The target is a DUF302 domain-containing protein from a Bacteroidia bacterium.

Target sequence: MFIENNSRFDFDTTVEKIRELVANGGWSLLHVHDIKGIIGNKGYDVLPVTVMEVCKAPLSAKILGSDDDRAISVMMPCRISVYQKGNGDVVIGRMDAASMATGMEGAGAEVMLEAFRQMEEILAPVLV

Starting minibinder sequence: SEMSEEEQQQLFSALYFLFMKAMEDEFEELKAEFKKLKKQGASEEELREFIRNALKDYFGDFFGDDEFDKALLEYMVNQYYAMFRILK

Computed backbone of the complex, before any changes:
């Protein structure tokens, strides 16, 4: 359901590199959530974790432009997590959209697979 | 209180993603039970209550009684309900 890889870089550098790679791949970075900071306000103290939300408008439009495919919106936008483990490893996580598209039919599934392919290419330079 | 509704929804989306990761080993079993209940004629509210109970069982202490926690839980129930309806 999820794919995780170790990053070649420390936490802050990983986030910065992904921001650059997303933009260079023609994707938009919609939001960056510093989860450690946010849940710290509830009294929890956790190691660094950030969730980035990204989209590519032409792919989104293909999904949202059809009543048959618009239900896929529950899985949108694409999300990338970056978190640091107790041993110092920095991990990049995202959904295995190819696995989830199995058993789905139509143009929406193909768009999800293309989005997944592009995102994996974008992330590749940061992965161990 | 300090957060706009839009900011809260964006945060809920990110937290939901992390909670899905935390529950990933249970996801297929949860989906199968959801579909079984639906086939047996469970109403939308019964299906949502099933999901709500499952989430509270897995994340217990995180979901307290304050308004933020209640709103987050209902957001997650809505997201799982919608997702289970589109997946095989």
């Amino acid at each position: 359901m999820f794919i995780e890889n170790n990053s070649r870089f420390d936490f802050d550098t990983t986030v910065e590199k992904i921001r650059e790679l997303v933009a260079n791949g023609g994707w938009s970075l919609l939001h960056v959530h510093d989860i450690k900071g946010i849940i710290g306000n509830k009294g929890y103290d956790v190691l660094p974790v950030t969730v980035m939300e990204v989209c590519k408008a032409p792919l989104s439009a293909k999904i949202l432009g059809s009543d048959d495919d618009r239900a896929i919106s529950v899985m949108m936008p694409c999300r990338i997590s970056v978190y640091q483990k107790g041993n110092g490893d920095v991990v990049i996580g995202r959904m295995d959209a190819a696995s989830m598209a199995t058993g789905m039919e139509g143009a929406g599934a193909e768009v999800m697979l293309e989005a997944f392919r592009q995102m994996e290419e974008i992330l590749a330079p940061v992965l161990v | 209180s300090e957060m706009s509704e839009e900011e809260q929804q964006q945060l809920f989306s990110a937290l939901y993603f992390l909670f899905m990761k935390a529950m990933e080993d249970e996801f297929e079993e949860l989906k199968a039970e959801f579909k079984k209940l639906k086939k047996q004629g469970a109403s939308e509210e019964e299906l949502r209550e099933f999901i709500r109970n499952a989430l509270k069982d897995y994340f217990g202490d995180f979901f307290g009684d304050d308004e933020f926690d209640k709103a987050l839980l209902e957001y997650m129930v809505n997201q799982y309900y919608a997702m289970f309806r589109i997946l095989k």

All structures and changes in binding described here are computed predictions, with nothing measured in a lab.

Q: Binder D61, in a loop, only grazes target Y44. What does lengthening it with D61E do?

A: The substitution is predicted to be neutral, so the starting design remains the reference, the best design so far and the basis for the next round. E61 has no stable partner. A salt bridge appears elsewhere, between binder K88 and target E105, without evident benefit.

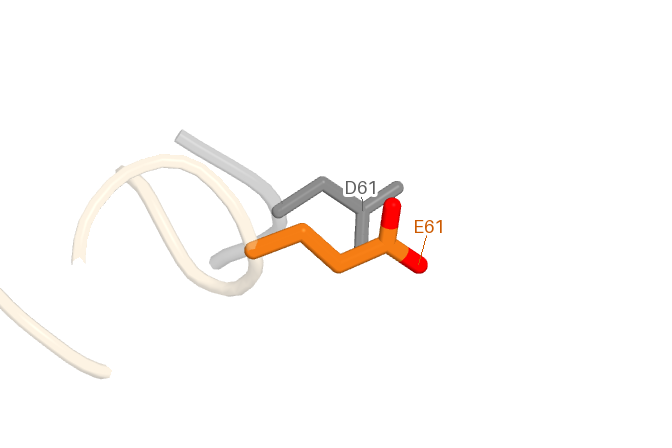
D61E, with the old side chain gray and the new one orange; target residues, otherwise blue, are too distant to be drawn. Here and below, any dashes link polar atoms that lie close in one sampled model; a bond that most other predictions lack is treated as absent in the text.

Q: On the binder's first helix, L11 rests on target I38 and L15 on target I35. What happens with L11Y+L15N+D61Y, which also alters the loop near target Y44?

A: Predicted affinity is far lower, and the binder cannot be placed with confidence. A bulky tyrosine and a polar asparagine may be poor replacements for leucines facing isoleucines, though the substitutions are not tested separately.

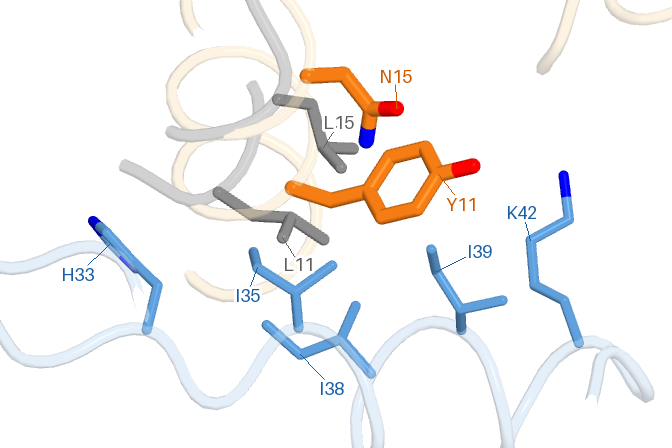
L11Y and L15N, with target H33, I35, I38, I39 and K42.

Q: I86, on the binder's third helix, lies against target A71 and M75. How does I86E fare?

A: It is predicted to weaken binding. No reliable pose emerges, but a likely cause is the cost of putting a carboxylate against nonpolar side chains that cannot replace the water around it.

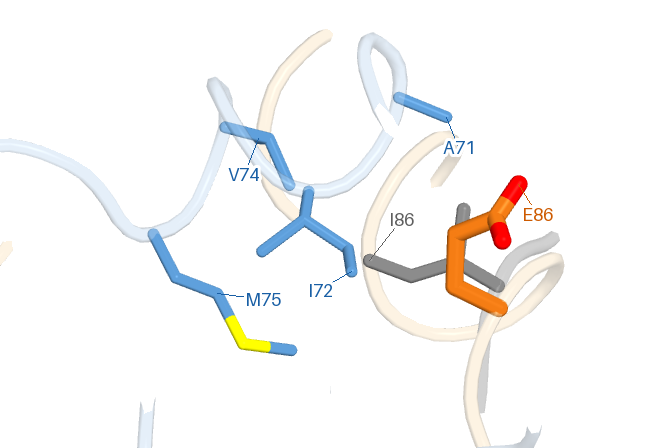
I86E beside target A71, I72, V74 and M75.

Q: Binder A14 touches target H33 and V51, F27 meets target M1, F62 meets target Y44, and D69 forms a salt bridge with target K42. What follows from A14R+F27L+F62L+D69S?

A: The combination is predicted to be strongly deleterious, and the binding mode becomes uncertain. Arginine may not fit where alanine sat, but removing the aromatic rings and the negative charge could also contribute.

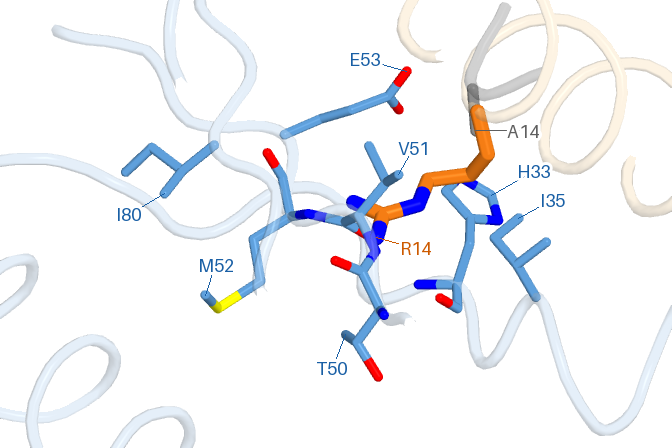
A14R laid onto the earlier design's pose, among target residues including H33, I35, V51 and E53.

Q: Suppose only that alanine, facing target H33 and V51, is changed. What does A14W do?

A: Binding is predicted to weaken greatly. There is no trustworthy pose to inspect, but here a single substitution is responsible. The helix probably lies too close to the target at position 14 to admit an indole ring.

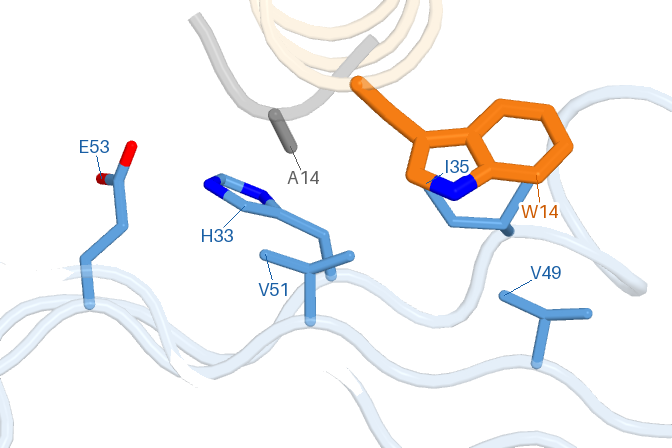
A14W with target H33, I35, V49, V51 and E53.

Q: Binder Q8 has no lasting contact, K21 touches target F2 and pairs with target E4, F27 meets target M1, and L87, in the tail, lies on target M100 and M104. What about Q8E+K21R+F27Y+L87F?

A: Predicted affinity is higher, and this design becomes the reference. E8 stays free, R21 keeps the salt bridge and its contact with target F2, and Y27 still meets target M1. F87 now reaches target M75 as well, as does binder M83, while binder F17 loses target V51. Aromatic rings pack well among flexible methionines, so L87F is a plausible contributor, although this round does not isolate it.

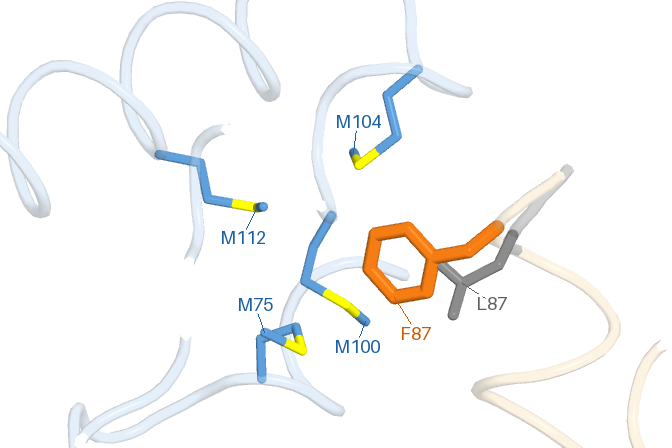
L87F with target M75, M100, M104 and M112.

Q: Along the first helix, binder L11 contacts target I38, A14 contacts target H33 and V51, and L18 contacts target I35, V49 and V51. Where does L11M+A14G+L18I lead?

A: It is predicted to strengthen binding, and all three substitutions are carried forward. M11 and I18 keep their predecessors' partners, while G14 only skims the surface. Binder Q10 gains a backbone hydrogen bond with target H33, L15 reaches target I38, and F17 regains target V51. Glycine usually costs helix stability, but here it may let the helix settle closer.

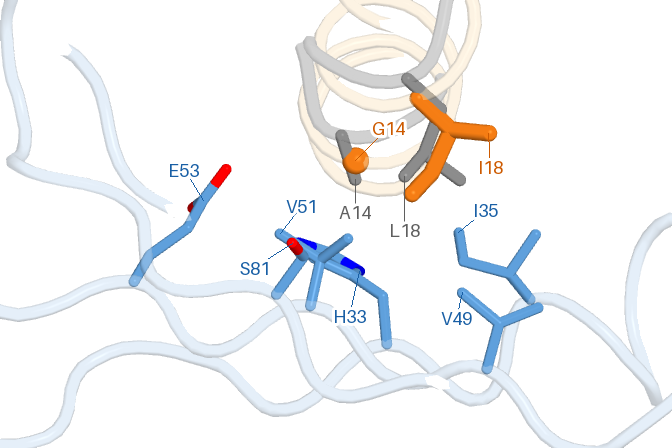
L18I and A14G, with target H33, I35, V49, V51, E53 and S81.

Q: Binder G14 brushes target H33, I35, V51 and E53, M20 sits against target M1, F2 and M95, and Y75 just reaches target R79. What is the effect of G14V+M20V+Y75D?

A: Predicted affinity falls steeply, leaving no dependable pose. Crowding by valine would agree with the arginine and tryptophan results at position 14. The shorter side chain at 20 and the new charge at 75 may add to the loss.

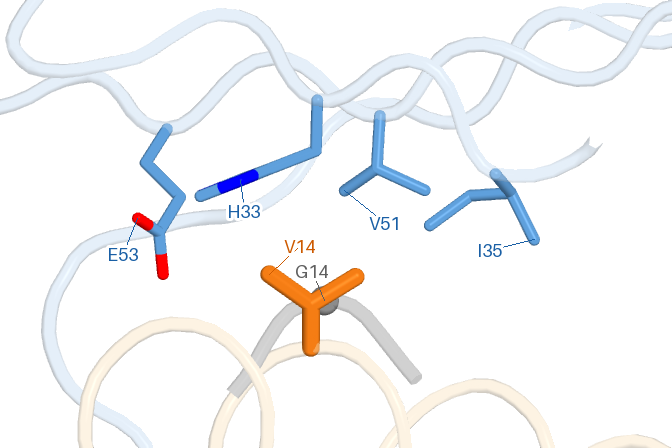
G14V facing target H33, I35, V51 and E53.

Q: Binder R21 engages target F2 and E4, Y27 touches target M1, and F87 nestles among target M75, M100, M104 and M112. How does R21L+Y27V+F87M compare?

A: It is predicted to be deleterious. L21 touches target F2, E4 and Y83 but cannot form a salt bridge, V27 keeps target M1, and M87 contacts only target M1 and M100. Binder E24 also loses its hydrogen bond to the backbone of target F2. Both the lost polar links and the reduced methionine packing could matter.

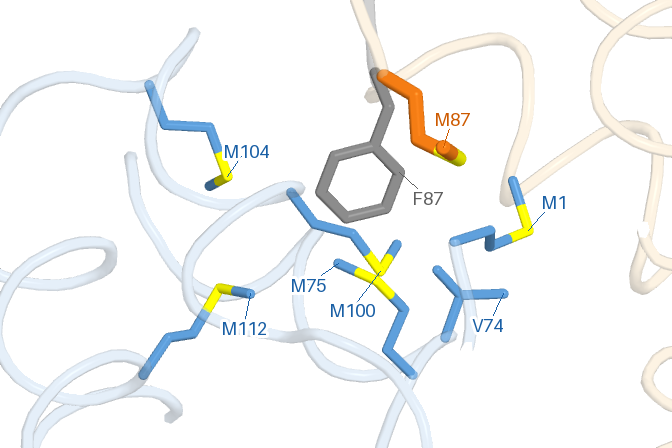
F87M with target M1, V74, M75, M100, M104 and M112.

Q: Take binder G14, close to target H33 and V51, I18, on target I35, V49 and V51, and F87, in the target's methionine cluster. What does G14A+I18T+F87Y give?

A: Predicted affinity is lower than the reference's. A14 rests on target H33 and V51 again, but T18 retains only target I35 and Y87 only target M100. Adding hydroxyl groups at these nonpolar sites may be costly, though the restored methyl at 14 could share the blame.

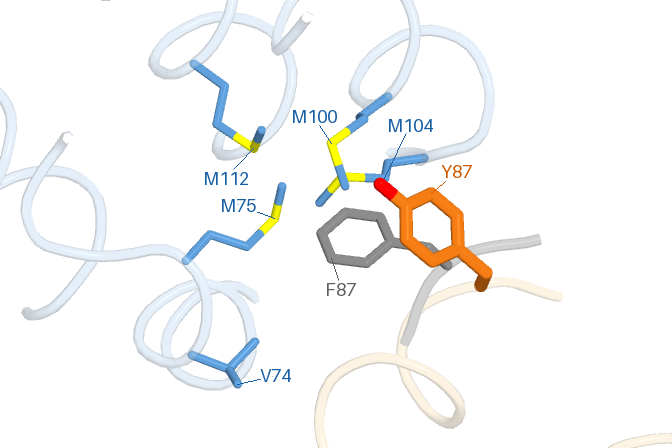
F87Y with target V74, M75, M100, M104 and M112.

Q: Binder L15 lies on target I35 and I38, I18 covers target I35, V49 and V51, and K88 grazes target G103. What comes of L15A+I18F+K88Q?

A: Weaker binding is predicted. A15 hardly reaches target I35, F18 trades target V51 for I39, and Q88 makes only glancing contact with target T102 and G103. Alanine probably leaves nonpolar surface uncovered, and a flat ring may fit position 18 less well than a branched chain.

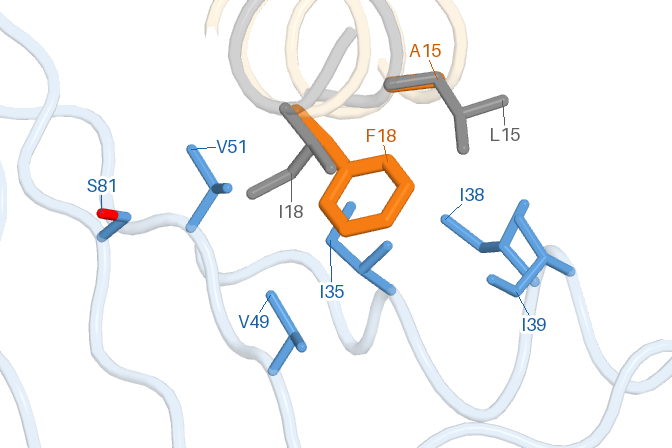
I18F and L15A, with target I35, I38, I39, V49, V51 and S81.

Q: Binder F62 contacts target I39, K42 and Y44, D69 pairs with that same lysine, and F87 occupies the methionine cluster. What should we expect from F62Y+D69S+F87T?

A: Together they are predicted to weaken binding. Y62 keeps only target Y44, S69 makes a hydrogen bond in place of the salt bridge, and T87 merely brushes target G103 and M104. Threonine seems too small to span the methionines, and the looser hold on target K42 may also count.

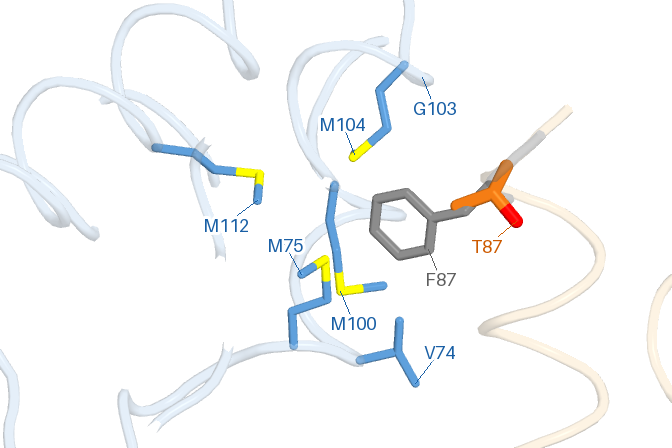
F87T with target V74, M75, M100, G103, M104 and M112.

Q: Binder F17 lies across the target's sheet, touching its F2, V51, R79, S81, R94 and M95, while D61 skims target Y44. How does F17L+D61V turn out?

A: The pair is predicted to be deleterious. L17 keeps those partners except target R94, V61 remains marginal, and binder S13 gains a backbone hydrogen bond with target R79. Since position 61 is peripheral, the likelier cause is that leucine fills the broad site at 17 less completely.

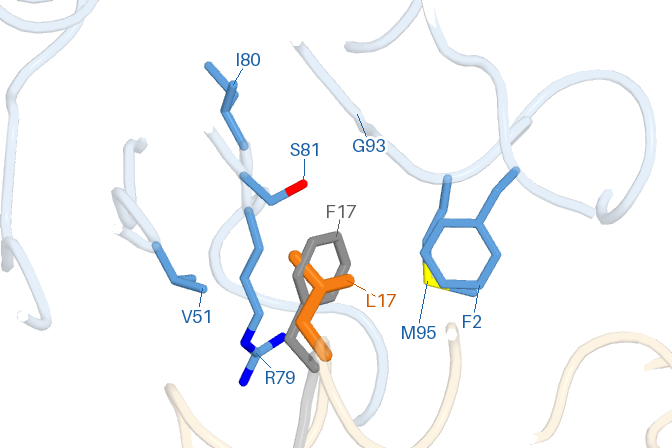
F17L among target residues including F2, V51, R79, S81 and M95.

Q: Neither M3, near the binder's N terminus, nor F12, on its first helix, has a steady partner on the target. What does M3Y+F12I do?

A: It is predicted to be beneficial and gives the new reference. Y3 forms a hydrogen bond with target N41, while I12 stays out of contact. Elsewhere, binder Y16 settles on target R79, and binder Q79 hydrogen-bonds to the backbone of target V74. The gain may come from the tyrosine's reach or from a small shift in how the helices sit.

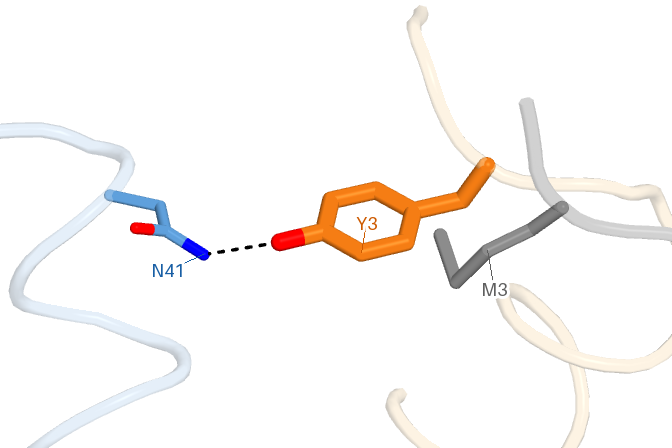
M3Y with target N41.

Q: Return to binder I18, against target I35, V49 and V51, and F87, among the target's methionines. What happens with I18K+F87Y?

A: Predicted affinity is much lower, with no well-defined pose. The earlier round containing F87Y lost less, which points to the lysine as the larger problem. Burying a charge among aliphatic side chains is generally expensive.

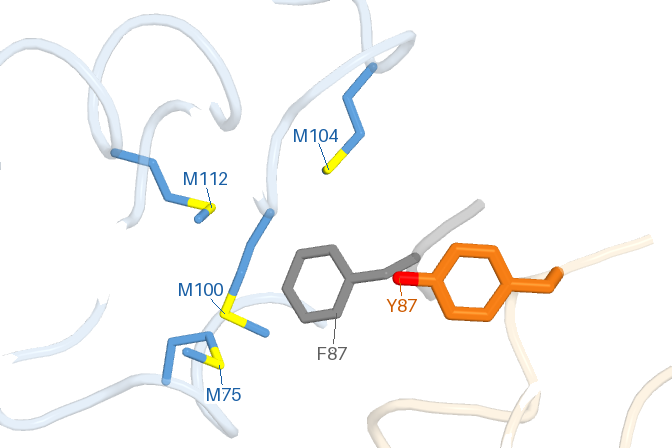
F87Y laid onto the earlier design's pose, with target M75, M100, M104 and M112.

Q: F19, on the binder's first helix, makes no persistent contact with the target. What is the result of F19L?

A: This substitution is predicted to strengthen binding and joins the reference. L19 has no stable target contact either, and binder L15 loses target I35 and I38, lying against target I39 instead. The contacts do not explain the gain.

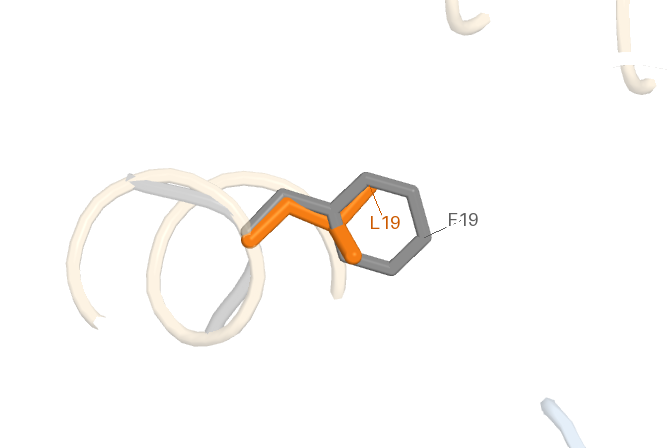
F19L, with no target residue near enough to be drawn.

Q: Binder Y16 leans on target R79, and F87 still meets target M75, M100, M104 and M112. How does Y16D+F87Y fare?

A: Predicted affinity is lower, so the reference stands. D16 forms a salt bridge with target R79, and Y87 keeps the methionines and adds target A101. However, hydrogen bonds are lost from binder Q10 to target H31 and from binder Y75 to target R79. The salt bridge may not repay these losses and the missing ring. Tyrosine can evidently fit at 87, though its hydroxyl may still carry a burial cost.

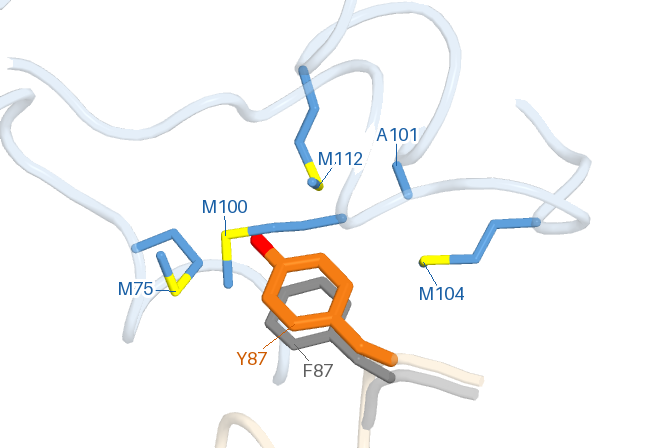
F87Y with target M75, M100, A101, M104 and M112.

The best design overall carries M3Y+Q8E+L11M+F12I+A14G+L18I+F19L+K21R+F27Y+L87F. Its predicted affinity is far higher than that of the starting design, and its interface is modelled with confidence.

Final sequence: SEYSEEEEQQMISGLYFILMRAMEDEYEELKAEFKKLKKQGASEEELREFIRNALKDYFGDFFGDDEFDKALLEYMVNQYYAMFRIFK

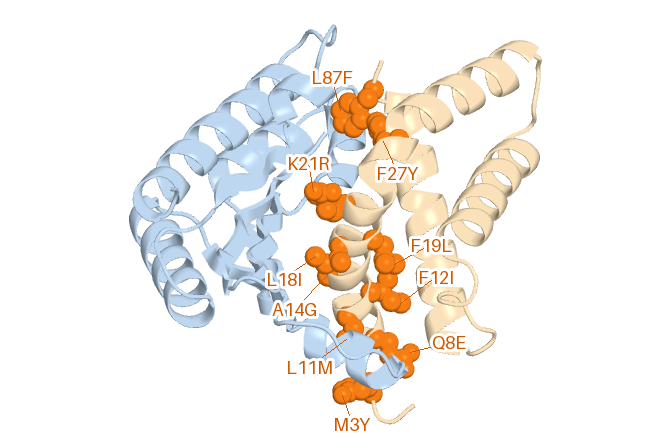
The final complex, with the target pale blue, the binder pale orange and the side chains that differ from the start as orange spheres.

What, then, does this target want from a binder? The predictions favor a closely seated first helix with a nonpolar face: phenylalanine at 17 across the target's sheet, a branched aliphatic residue at 18 against target I35, V49 and V51, and hydrophobic side chains at 11, 15 and 20. Position 14 does best when tiny, with glycine in the best design. Near the binder's C terminus, they favor a nonpolar residue at 86 and phenylalanine at 87 among target M75, M100, M104 and M112.

Around this core, the favored design keeps polar links from binder Q10 to target H31, S13 to target E53 and R79, R21 to target E4, E24 to the backbone of target F2, and D69 to target K42. It also keeps aromatic rings at binder positions 16, 27, 62 and 75. Most of these preferences rest on combined substitutions or modelled contacts alone, and positions outside the interface, such as 19, can matter too.

The predictions argue against bulk at 14, charge at 18 or 86, and giving up the phenylalanine at 17 or 87.